# Editing a minibinder against a Hypocreales Velvet protein

Our target is a Velvet domain-containing protein from Hypocreales.

Target sequence: MNIRDIAASGEGNGSDMSINSRSGDVKFKLSVRQQPEAARACGFGDLDRRTIDPPPIIQLNVQGPDFSESDIESHLRYPGYVMQCFIRDESGCLDVSSMPQENWHQKRSKNKRLLGQDVSTPFFGEDDLGHEGCFFYFDDLSCRTTGNFKLHFCLTRVGERDAKDGQHIPHLAEVQSDVFTVYTAKEFPGMQASTGLARSLKRHGCVITIRKDPDRSKNTGEKNSTSDEEPDDDEGDM

Starting binder, 74 residues: EEEEEEEEEEREEFRKEFKELTAELVRAKREGGSEEDPQKVFEKLMRLLFDFLEEFGDYEEVNKFFKKIFDLLR

Every structure and binding outcome here is a prediction, with no measured affinity behind it.

## E10→D and E43→D

The binder bearing E10→D and E43→D is predicted to stick to the target less well than the starting design, which remains our working design. Originally, E10 in helix 1 forms a salt bridge with target R108, while E43 in helix 2 lies against target S120 and hydrogen-bonds to T121. The mutant has no reliable placement. Aspartate keeps the charge but may lack the reach.

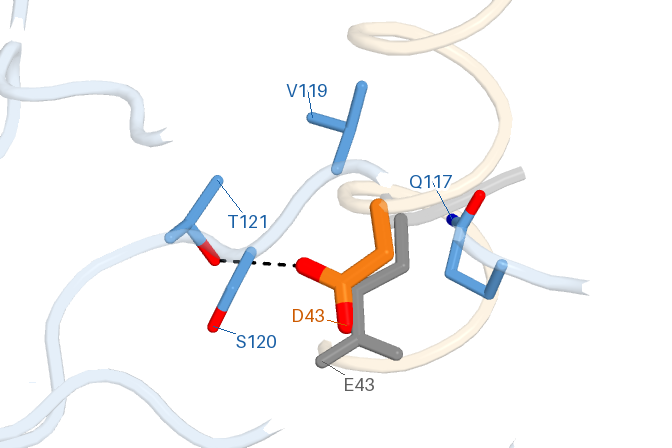
E43→D beside target Q117, S120 and T121, with the old side chain gray, the new one orange and target residues blue. Throughout, dashed lines are the polar contacts of just the one model drawn; the description keeps to bonds found in a majority of the models.

## E7→A and F50→D

Computed for E7→A with F50→D: much weaker binding. E7 in helix 1 has no lasting contact, whereas F50 in helix 2 rests on target V82, Q84 and V119. With no trustworthy complex to inspect, we can only suspect the cost of putting a charge against those valines.

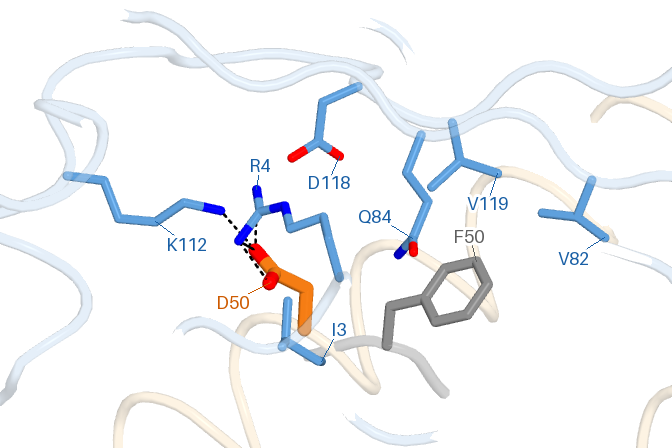
F50→D with target V82, Q84 and V119.

## E3→K and E43→L

It seems that E3→K and E43→L, placed in the working design, are very unfavorable to predicted binding. E3 in helix 1 holds nothing on the target. Leucine at 43 cannot make glutamate's side-chain hydrogen bonds to target T121, which may be why no convincing pose emerges.

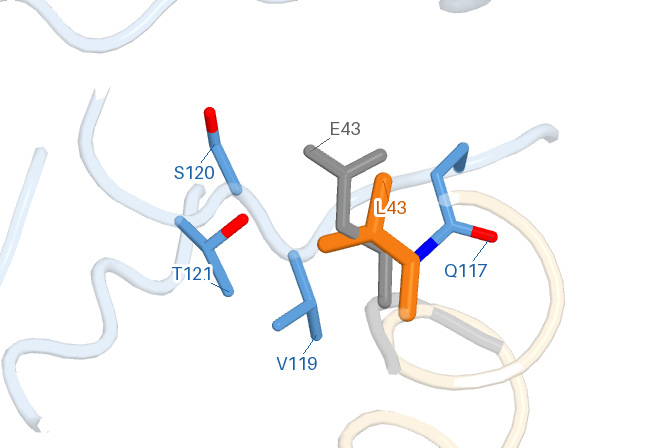
E43→L with target Q117, S120 and T121.

## E7→L and M46→R

Summary for E7→L with M46→R: a large predicted setback. Again E7 has no contact to lose, but M46 in helix 2 nestles against target V82 and V158. The mutant's position is uncertain; arginine's charge probably suits that greasy patch poorly.

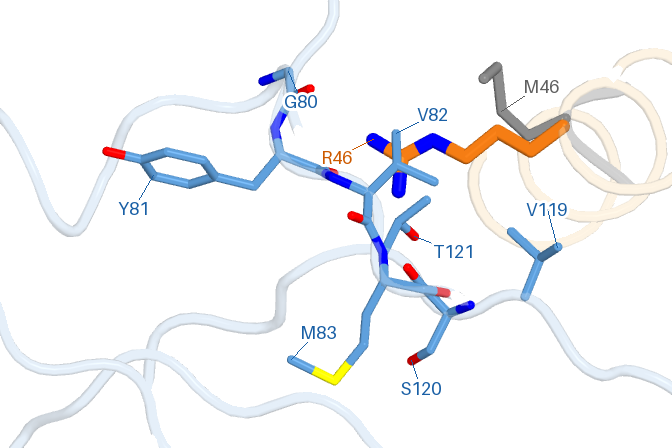
M46→R near target V82 and V119, with the mutant laid onto the earlier design's pose.

## R47→K and F70→W

For the R47→K, F70→W mutant, the modelled interface binds better, and this becomes the working design. In helix 2, lysine keeps arginine's salt bridge to target D118 and its packing on Q117 and V119, but loses a hydrogen bond to the G116 backbone and sits near positively charged target K112. In helix 3, tryptophan covers target V158, G159 and E160, as phenylalanine did. Its broader ring may help, though we cannot separate the edits.

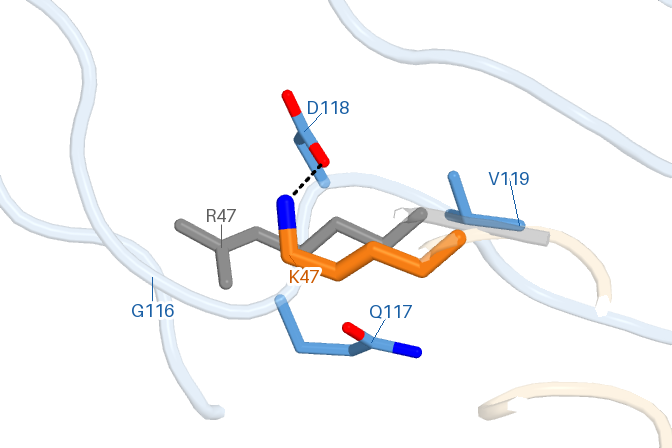
R47→K with target G116, Q117, D118 and V119.

## D37→I and E43→W

Relative to the working design, D37→I with E43→W seems to strongly disfavor complex formation in the model. D37, in a binder loop, has no stable partner. At 43, a bulky ring replaces the carboxylate that bonds to target T121. That is the likelier culprit, but the mutant gives no dependable pose.

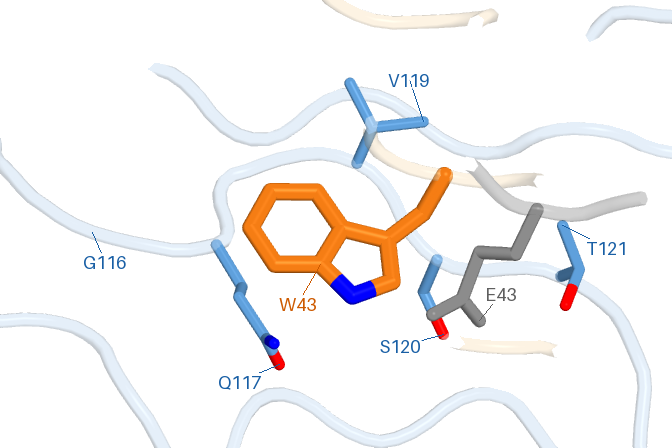
E43→W with target V119, S120 and T121.

## Q39→F and Y59→H

The binder bearing Q39→F and Y59→H is predicted to stick far less well than the working design. In helix 2, Q39 hydrogen-bonds to target T121; phenylalanine merely leans on T121 and I3. In helix 3, position 59 shifts from target Q167 to H168. The missing hydrogen bond is a plausible cause.

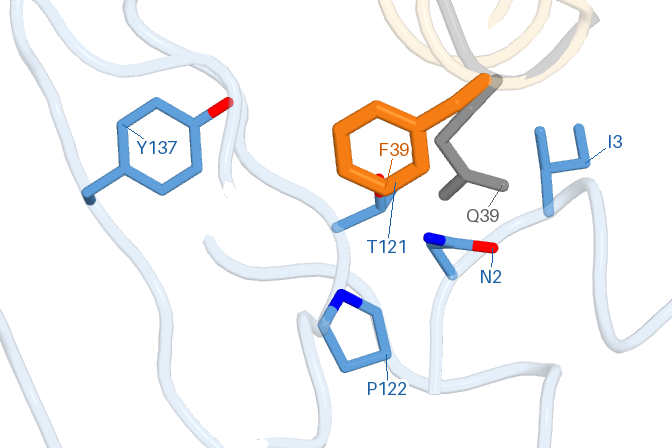
Q39→F near target I3 and T121, with the old binder laid onto the new pose.

## F42→P and E43→R

Computed for F42→P with E43→R: weaker binding. Proline gives up F42's packing on target V82 and T121, and may distort helix 2. Arginine still lies against target S120 and T121, and its backbone bonds to Q117, but the hydrogen bonds to T121 disappear. Binder K40 also loses its bond to target Y137. New contacts with target V207 and R108 apparently fail to compensate.

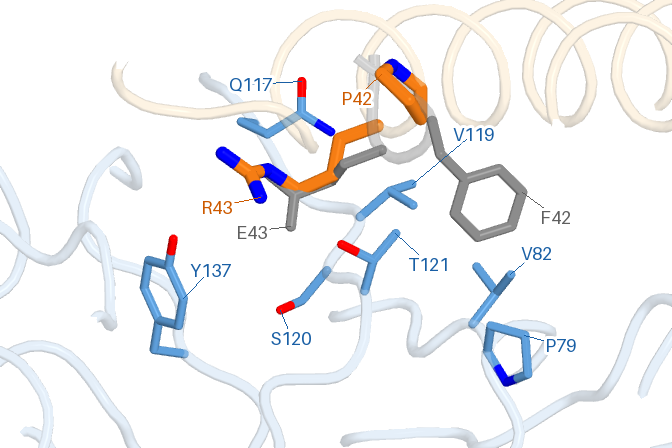
F42→P and E43→R with target V82, Q117, S120 and T121.

## Q39→K and E54→D

It seems that Q39→K and E54→D together are favorable to predicted binding, so both enter the working design. Lysine hydrogen-bonds to the backbone of target T121, preserving a polar link that phenylalanine could not. Further along helix 2, aspartate drops E54's salt bridge with target K112 and only grazes R108. These contacts do not readily explain the gain.

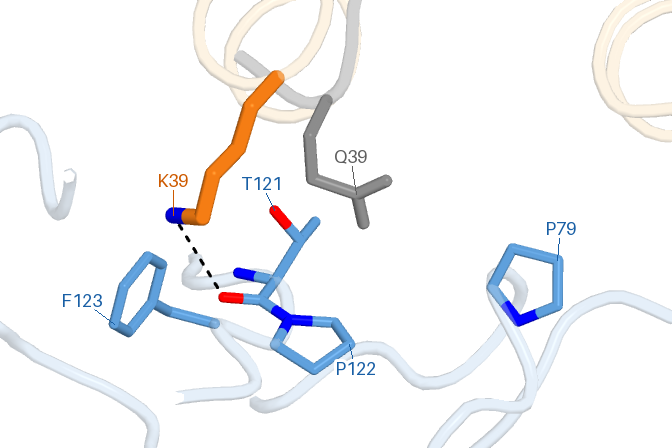
Q39→K with target T121, P122 and F123.

## K40→A and E55→V

Summary for K40→A with E55→V: a roughly neutral change in predicted binding, so neither is kept. Both sit in helix 2. Alanine gives up a faint touch on target V207. Valine settles against target R108, which E55 only brushed, and adds a backbone hydrogen bond. These contacts may be minor, or their effects may cancel.

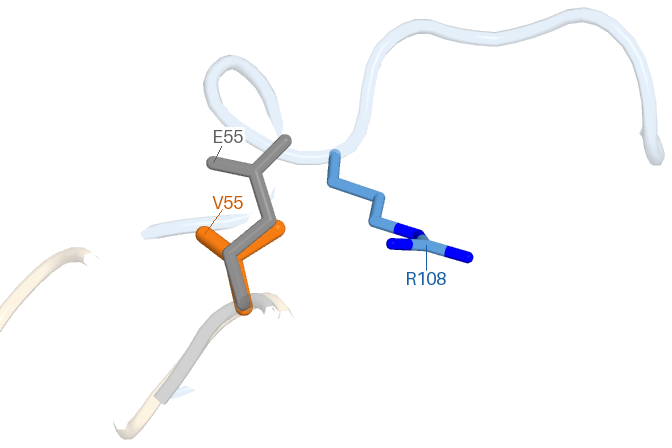
E55→V with target R108.

## E6→W and L73→A

For the E6→W, L73→A mutant, the modelled interface binds about the same, and the working design stands. Tryptophan gives a previously idle helix 1 position contacts with target W104 and H105, including a hydrogen bond to the H105 backbone. Alanine in helix 3 loses a marginal touch on target P79 and G80. Meanwhile, binder M46 and F66 slip off target V158 and I169 respectively, perhaps offsetting any gain.

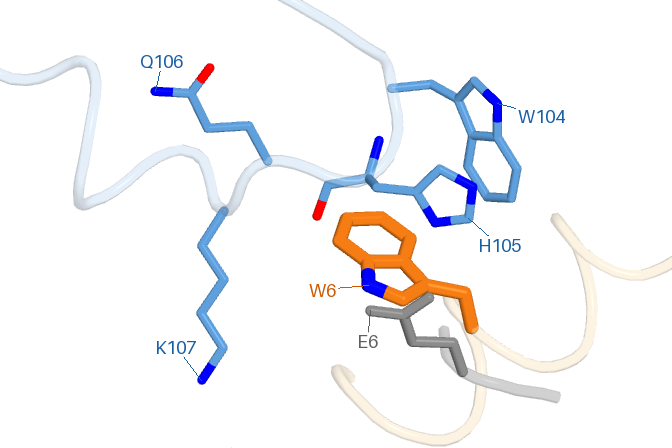
E6→W with target W104 and H105.

## D51→E and Y59→E

Relative to the working design, D51→E with Y59→E seems to leave predicted complex formation essentially unaffected; we keep neither. Glutamate at 51, in helix 2, retains the salt bridge to target K112. Glutamate at 59 lies against target H168 as tyrosine did, suggesting that a ring is optional there.

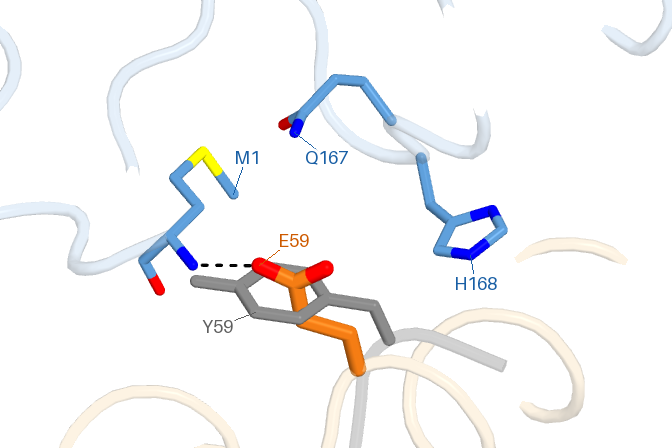
Y59→E with target Q167 and H168.

## E43→W and K44→L

The binder bearing E43→W and K44→L is predicted to stick far worse than the working design. Tryptophan rests on target T121 without glutamate's hydrogen bonds, and binder K39 loses its bond to T121 too. Next door, leucine gives up only a fleeting contact with target Q117. Tryptophan at 43 has now fared badly with different partners, which points to that edit.

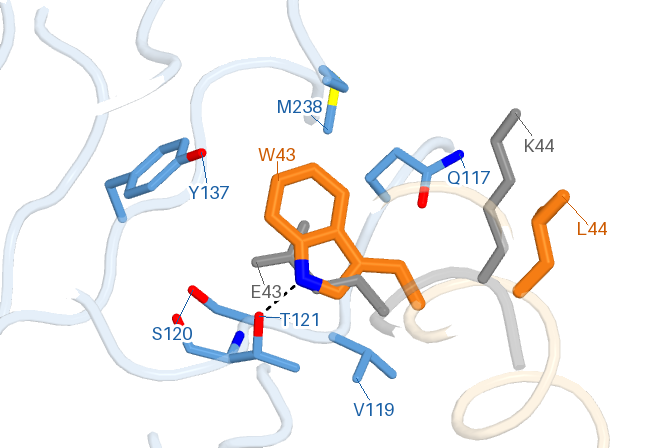
E43→W and K44→L with target Q117, S120 and T121.

## E6→W and I69→K

Computed for E6→W with I69→K: essentially unaltered binding, so the working design stays. Tryptophan again finds target W104 and H105, while lysine in helix 3 loses isoleucine's slight contact with target V158. Binder E55 gains a salt bridge to target R108. Once more, added contacts bring no clear benefit.

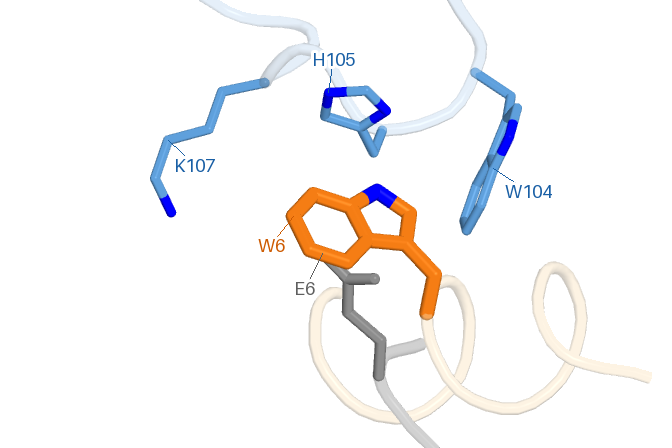
E6→W with target W104, H105 and K107.

## E55→R and Y59→A

It seems that E55→R and Y59→A are largely inconsequential for predicted binding, and neither is adopted. Arginine puts a positive charge near target R108, and alanine abandons tyrosine's contact with target H168. Tolerating both suggests that these positions contribute little, and shifts suspicion for the earlier Q39→F, Y59→H setback toward position 39.

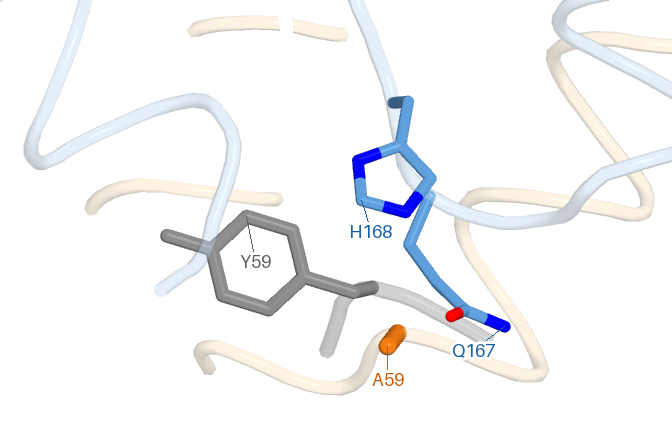
Y59→A with target Q167 and H168.

## D51→E and F66→I

Summary for D51→E with F66→I: a predicted improvement, and both are kept. This time E51 loses the salt bridge to target K112. In helix 3, isoleucine stays on target V158 but trades I169 for H168. Binder N63 now packs against and hydrogen-bonds to target H168, and binder R74 pairs with target E160. The smaller side chain may let helix 3 seat better. D51→E brought no gain earlier, but neither edit is tested alone.

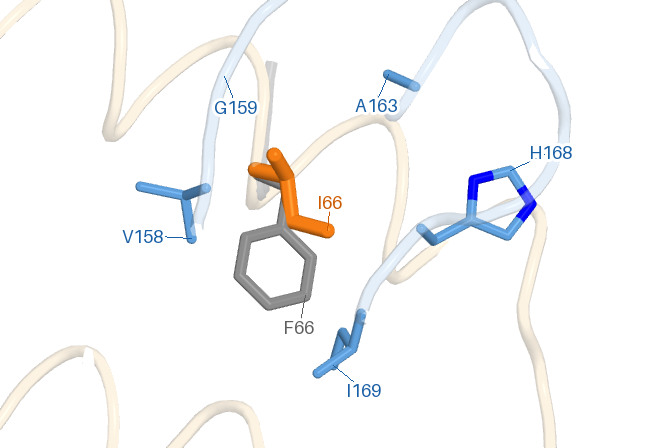
F66→I with target V158, H168 and I169.

## What this target wants

That mutant is our best overall, with a confidently modelled interface and far better predicted binding than the start. It carries Q39→K, R47→K, D51→E, E54→D, F66→I and F70→W.

Final binder: EEEEEEEEEEREEFRKEFKELTAELVRAKREGGSEEDPKKVFEKLMKLLFEFLDEFGDYEEVNKFIKKIWDLLR

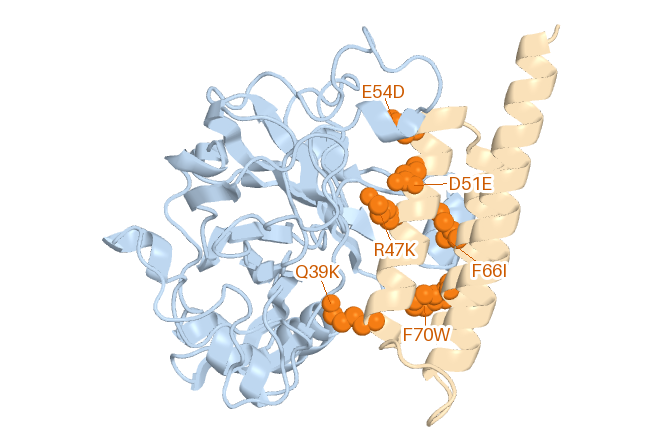
The whole final complex, with the target pale blue, the binder pale orange and side chains that differ from the start as orange spheres.

The predictions favor an interface built on helices 2 and 3. Binder F42, M46 and F50 supply nonpolar side chains around target V82, while I66 and W70 cover target V158. Around them, the favored residues are polar: glutamate at 43 and a hydrogen-bond donor at 39 for target T121, and a positive charge at 47 for target D118. Binder K40, N63 and R74 add links to target Y137, H168 and E160, although K40 appears dispensable.

Since the edits come in pairs, individual roles remain inferences. The predictions argue against replacing E43, where every substitution accompanies a loss, and against charge at 46 or 50, proline at 42 and phenylalanine at 39. Positions 55 and 59 look permissive, and reaching from helix 1 toward target W104 brings no computed gain.